# Side-chain replacements in an antibody Fv against an ABM domain protein

The site on this ABM domain-containing protein from Oscillospiraceae poses a mixed chemical problem. Glutamate-rich helices lie beside strands bearing nonpolar side chains, so a binder must cover hydrocarbon surface while accommodating charged and polar groups. All structures and binding effects described here came from computation rather than experiment.

Target sequence: MLLLSVKYTARPGGGEKFVREITDSGILDAVRAEDGCISYDYYFSAESPDTVLLIEKWASPEQQEAHIQSAHMAELMNIKEKYILNTAVEKVVL

Starting Fv: VH: EVKLEESGGGLVQAGGSMKLSCVASGFEFSKFYMNWVRQSPEKGLEWVAEIRTKHKNYATHYAESVKGRFSISRDDSRSTVYLQMNNLRAEDTGIYYCTRIVPFLYFSIQYWGQGTSVTVSS VL: DIVLTQSPASLAVSPGQRATISCRPSESIKKDDQYLLNWFQQKPGQPPKLLIYAANFLRSGVPARFTGSGSGTDFSLNIHPMEEDDIAMYFCQQTLRRPYTFGGGTKLEIK

Binder residues carry the prefix H: (heavy chain) or L: (light chain), and target residues carry none. Numbering is sequential along each chain.

## 1. H:K56H

H:K56H was predicted to leave binding essentially unchanged, and the starting design remained the running best. In CDR-H2, histidine exchanged the lysine's salt bridge with helical Glu81 for a hydrogen bond. Contacts elsewhere were lost, including the bond from H:His55 to Asn78.

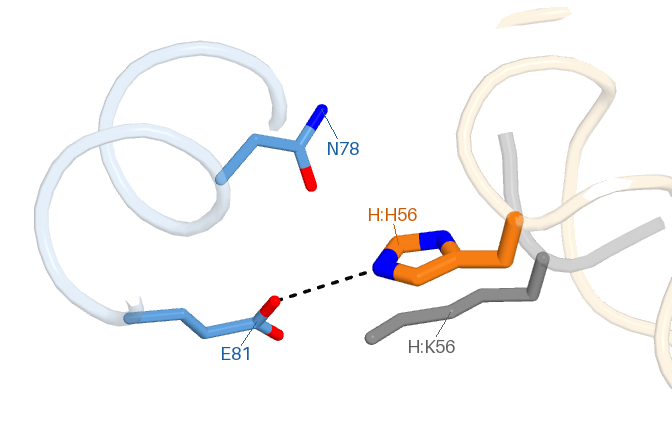
H:K56H near Asn78 and Glu81, with the old side chain gray, the new one orange and target residues blue. In every panel, a dashed line is a polar contact in that particular model; the description keeps to bonds found in a majority of the models.

## 2. L:F57W

L:F57W was predicted to strengthen binding greatly and became the running best. The CDR-L2 phenylalanine had rested against Lys91, whereas tryptophan also reached Val89, and H:Leu105 gained contact with Thr87. The larger ring probably covered more nonpolar strand surface, outweighing lost hydrogen bonds to Asn78 and Lys91.

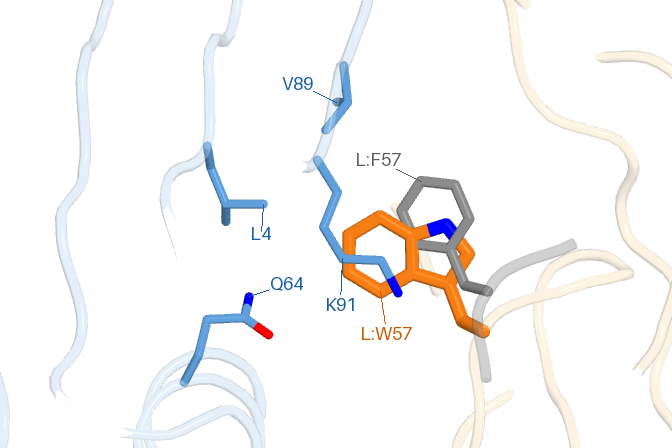
L:F57W with Leu4, Gln64, Val89 and Lys91.

## 3. L:D32R + L:D33Q + L:S60R

This triple replacement was computed to be highly unfavorable and was dropped. In CDR-L1, L:Asp32 had touched Asn86 and hydrogen-bonded to the Thr87 backbone, while L:Asp33 lay against Ala88. L:Ser60 in CDR-L2 had bonded to Glu65. The variant could not be placed reliably on the target, so its contacts were unknown. Added bulk or the shift toward positive charge may have been responsible.

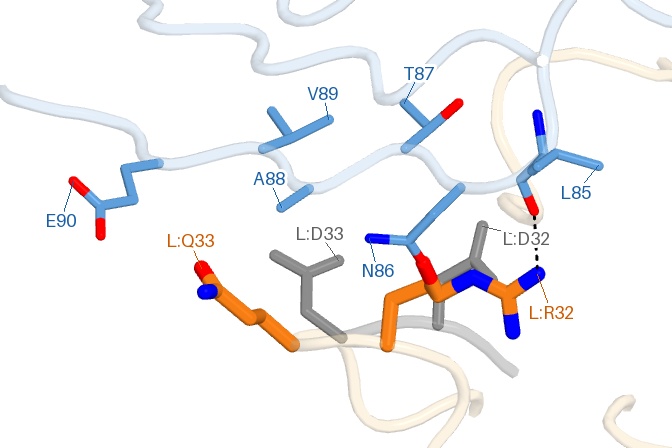
L:D32R and L:D33Q beside target residues Leu85 through Glu90.

## 4. H:F104W

H:F104W was predicted to impair binding and was not kept. The CDR-H3 phenylalanine had contacted Ile68, Met73 and Met77 on the helical face. Tryptophan retained the methionines but traded Ile68 for Ala74, while H:Val102 and H:Leu105 lost their contacts. In this setting, the larger ring apparently disturbed the loop's fit.

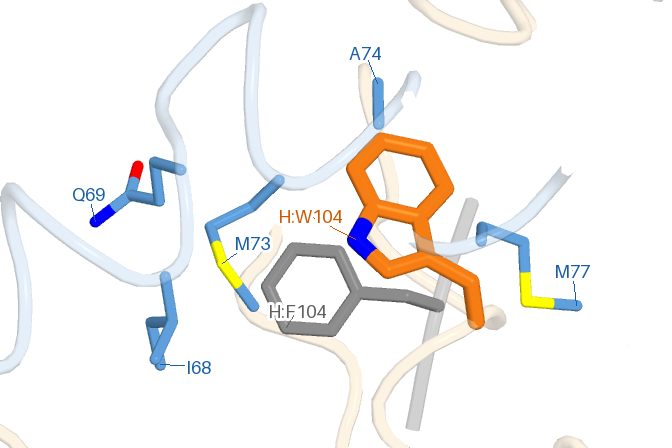
H:F104W with Ile68, Gln69, Met73, Ala74 and Met77.

## 5. H:P103K

The H:P103K variant was inferior by the score and was set aside. Proline and lysine alike only grazed Met77 from CDR-H3, and new hydrogen bonds appeared from L:Gln34 to the Val89 backbone and from L:Tyr53 to Glu65. These contacts did not explain the result.

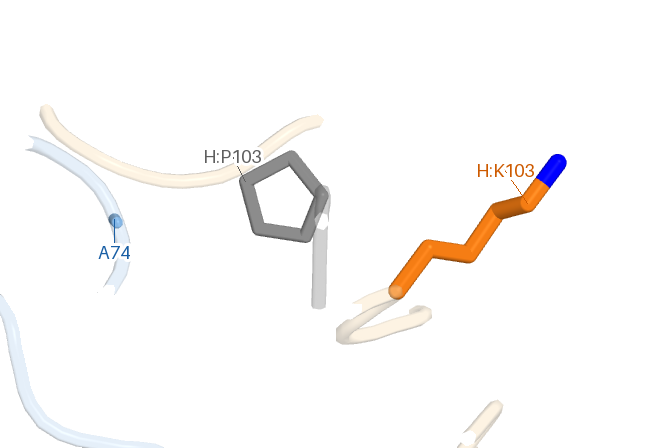
H:P103K near Ala74.

## 6. L:D32N

L:D32N was predicted to weaken binding, leaving the running best unchanged. Asparagine preserved the contacts with Asn86 and Thr87, including the backbone hydrogen bond, but H:Leu105 lost Thr87 and L:Arg59 no longer nestled against Glu65. Because the amide closely matches aspartate in shape, the negative charge may have mattered.

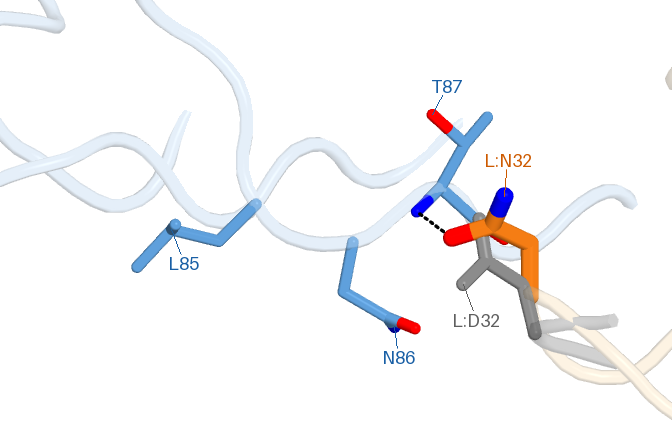
L:D32N with Leu85, Asn86 and Thr87.

## 7. L:D33L + L:Y53Q + L:R59K

Together, these replacements were predicted to destabilize the complex severely and were discarded. L:Leu33 still met Ala88, but framework residue L:Gln53 lost the tyrosine's marginal contact with Glu65 and Ile68. In CDR-L2, L:Lys59 failed to keep the arginine's salt bridge with Glu65. That loss was a plausible cause, although it was not isolated.

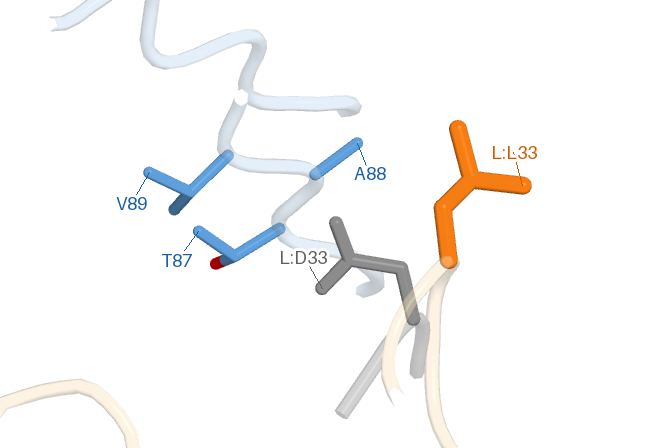
L:D33L with Thr87, Ala88 and Val89.

## 8. H:F107I

H:F107I was computed to be unfavorable and was not adopted. Isoleucine reached Ile68 from CDR-H3, where phenylalanine had no persistent contact in the running best, while L:Arg59 lost its close fit against Glu65. An added nonpolar contact was therefore insufficient, perhaps because the aromatic ring helped shape the loop.

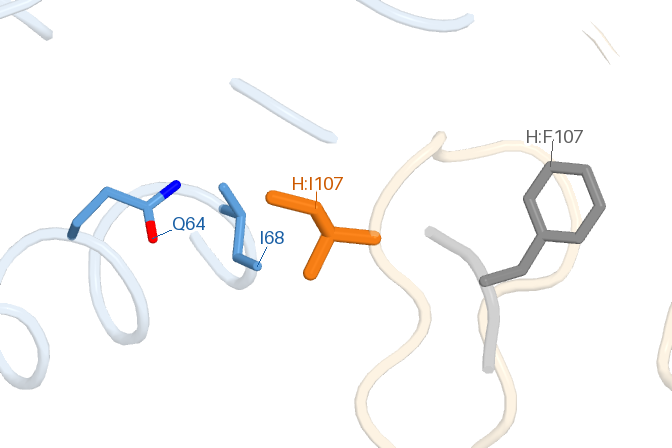
H:F107I near Gln64 and Ile68, with the old binder superimposed on the new pose.

## 9. H:K56H

In the design carrying L:Trp57, H:K56H was predicted to improve binding and became the running best. A hydrogen bond again replaced the salt bridge to Glu81. This time H:Ile109 also gained contact with Glu65, and L:Asp32 bonded to Asn86. Since the local exchange matched variant 1, the benefit probably depended on how the wider interface settled.

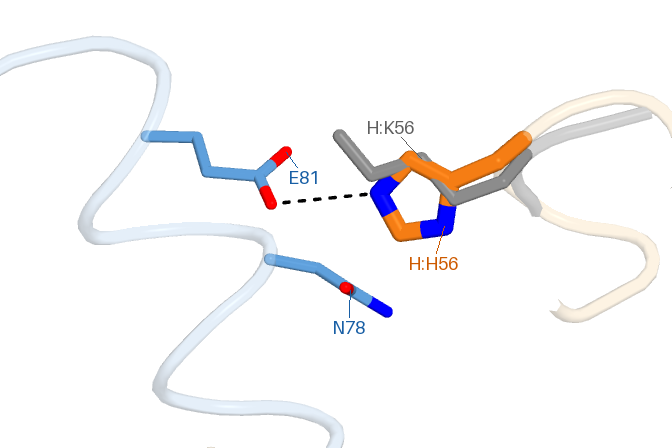
H:K56H with Asn78 and Glu81.

## 10. H:F104W

Applied to the updated running best, H:F104W was predicted to weaken binding and was not retained. Phenylalanine had leaned on Ile68, whereas tryptophan met Met77 instead. A new hydrogen bond from H:Tyr111 to Gln69 did not compensate. As in variant 4, the predicted decline accompanied the ring's departure from Ile68.

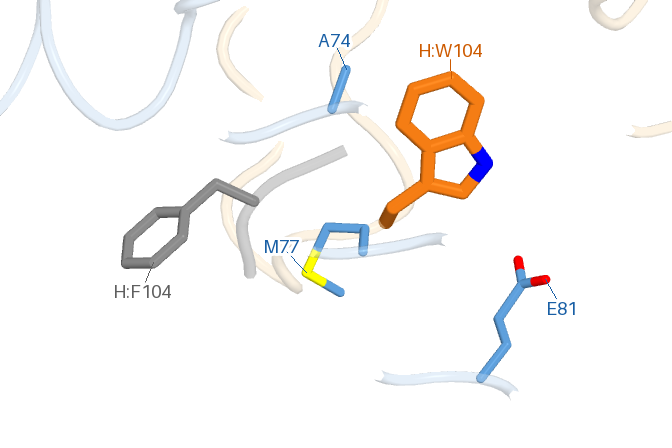
H:F104W near Ala74, Met77 and Glu81, with the old binder superimposed on the new pose.

## 11. H:P103K

H:P103K in this background was computed to be unfavorable and was dropped. Proline had by now settled against Ala74 and Met77, while lysine only brushed Met77. Losing a compact, rigid nonpolar contact without a replacement interaction may have accounted for the cost.

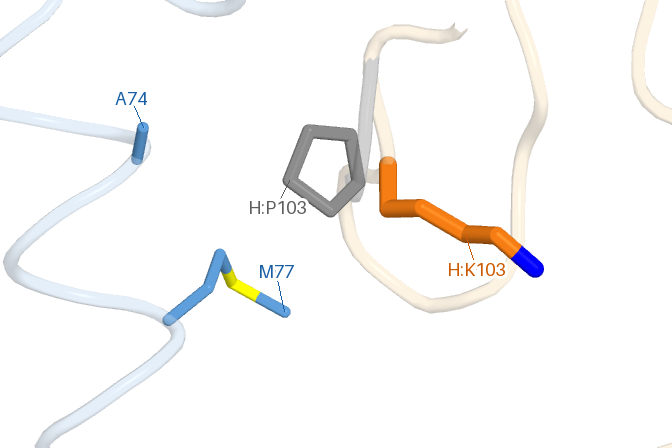
H:P103K with Ala74 and Met77.

## 12. H:H56K + H:S108I + L:D33E

This combination was predicted to impair binding, so the running best stood. H:Lys56 restored the Glu81 salt bridge, CDR-H3 position 108 stayed clear of the target, and L:Glu33 kept the Ala88 contact. H:Ile109 lost Glu65 and Gln69. The result agreed with a preference for H:His56 in this background, but the three effects could not be separated.

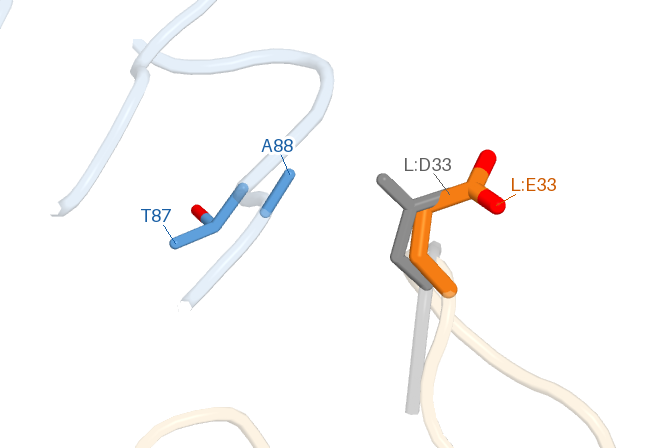
L:D33E with Thr87 and Ala88.

## 13. H:P103K + H:F104W + L:Y100F

This variant was superior by the score and became the running best. H:Lys103 gave up the proline's fit against Ala74 and Met77, but H:Trp104 kept Ile68 while adding Leu4 and Met77. CDR-H3 also engaged the strands more fully: H:Leu105 reached Tyr8, H:Tyr106 bonded to the Thr87 backbone, and H:Phe107 met Val89. H:Ile109 lost Glu65 and Gln69.

Both heavy-chain replacements had been computed to be unfavorable alone. Removing proline may have freed the loop to seat tryptophan between helix and strand. However, a contribution from L:Y100F could not be excluded, even though neither residue at that CDR-L3 position made lasting target contact.

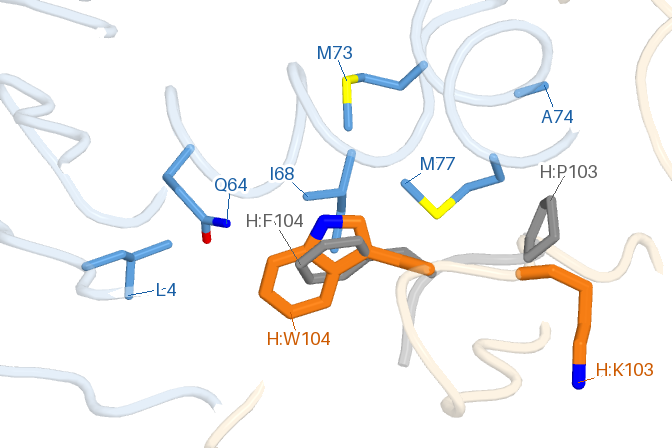
H:F104W and H:P103K with Leu4, Gln64, Ile68, Met73, Ala74 and Met77.

## 14. H:H56I + H:K103G + H:L105M

These replacements were predicted to weaken binding sharply and were not carried forward. H:Ile56 could not hydrogen-bond to Glu81, and H:Gly103 lost the faint Met77 contact. H:Met105 met Met77 in place of the leucine's partners Tyr8, Thr87 and Val89. Losing both a polar anchor and strand coverage probably outweighed new contacts, including a bond from H:Tyr106 to Lys80.

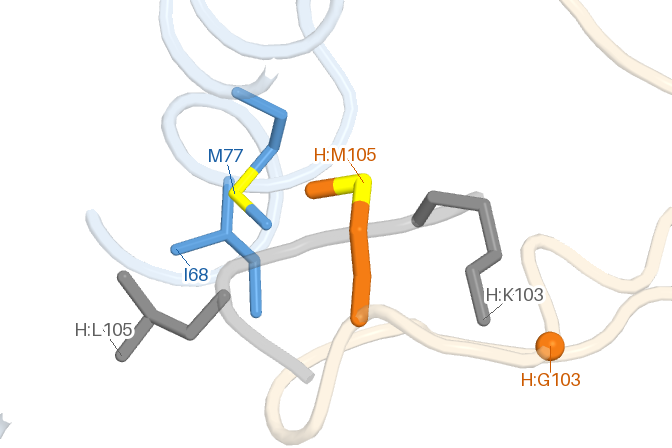
H:L105M and H:K103G near Ile68 and Met77, with the old binder superimposed on the new pose.

## 15. H:I109V

H:I109V was predicted to destabilize the complex markedly and was discarded. Valine, shorter by one carbon, lost the isoleucine's contact with Ile68. H:Trp104 also lost Leu4, H:Leu105 lost Tyr8, and H:Tyr106 lost its backbone bond to Thr87. The isoleucine thus appeared to brace CDR-H3 in its position on the target.

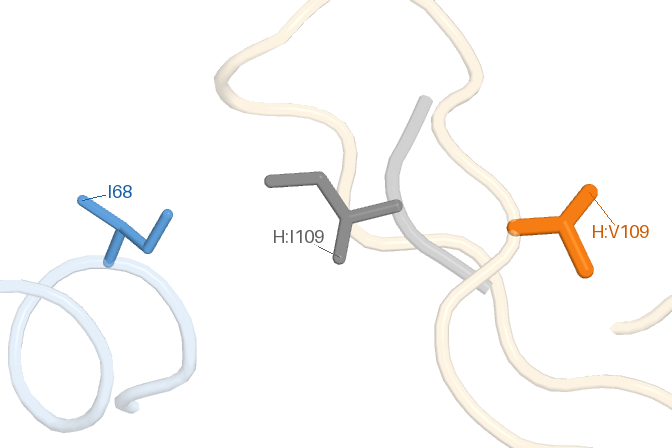
H:I109V beside Ile68.

## 16. L:S60Y

L:S60Y was computed to be roughly neutral and was not kept. Tyrosine preserved the serine's contacts with Glu62 and Glu65, including the backbone-mediated bond to Glu65. It also touched Pro61 and hydrogen-bonded to Glu62. These additions may have been too exposed to water to contribute much.

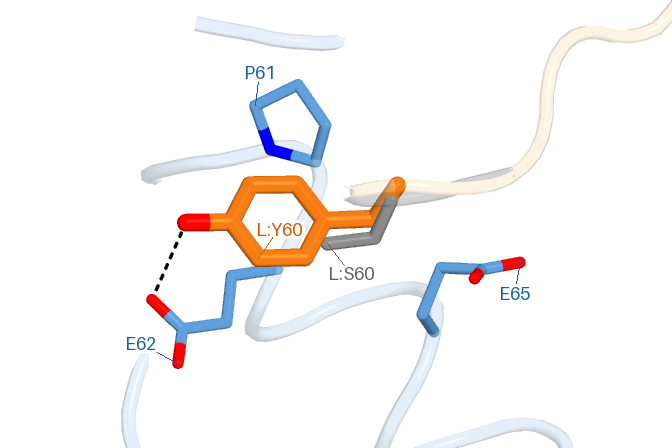
L:S60Y with Pro61, Glu62 and Glu65.

## Final design and target preferences

Variant 13 was the overall best, carrying H:K56H + H:P103K + H:F104W + L:F57W + L:Y100F. Its interface was modelled with confidence, and its predicted binding was much stronger than that of the starting design.

Final Fv: VH: EVKLEESGGGLVQAGGSMKLSCVASGFEFSKFYMNWVRQSPEKGLEWVAEIRTKHHNYATHYAESVKGRFSISRDDSRSTVYLQMNNLRAEDTGIYYCTRIVKWLYFSIQYWGQGTSVTVSS VL: DIVLTQSPASLAVSPGQRATISCRPSESIKKDDQYLLNWFQQKPGQPPKLLIYAANWLRSGVPARFTGSGSGTDFSLNIHPMEEDDIAMYFCQQTLRRPFTFGGGTKLEIK

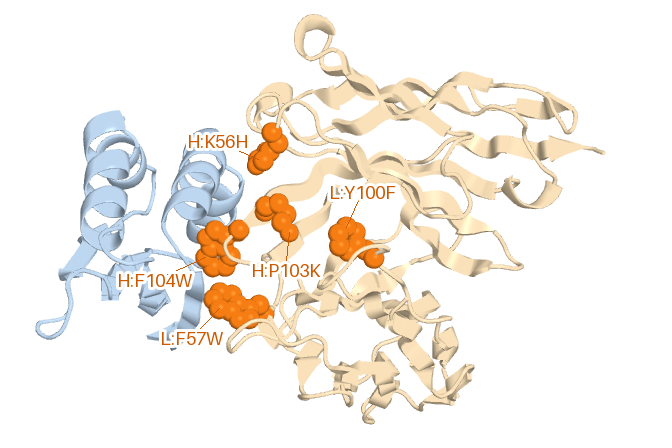
The final complex, with the target pale blue, the binder pale orange and side chains differing from the start shown as orange spheres.

The predictions favored broad nonpolar coverage of helix and strands. L:Trp57 supplied a large aromatic ring over Leu4, Val89 and Lys91, H:Leu105 covered Tyr8, Thr87 and Val89, and H:Ile109 supplied sufficient reach to Ile68. H:Phe107 was preferred to isoleucine. Tryptophan at H:104 was favored only alongside H:Lys103 and L:Phe100, where it bridged Leu4, Ile68 and Met77.

Around this core, the predictions favored keeping polar partners: H:His56 for Glu81, L:Asp32 for Asn86 and the Thr87 backbone, and probably L:Arg59 for Glu65. The pairings of H:Lys31 with Glu75 and H:Arg100 with Gln69 persisted but were never tested by replacement.

The predictions argued against shortening H:Ile109, neutralizing L:Asp32 or introducing either H:P103K or H:F104W alone. Adding positive charge near the glutamates or gaining peripheral contacts did not reliably improve predicted binding.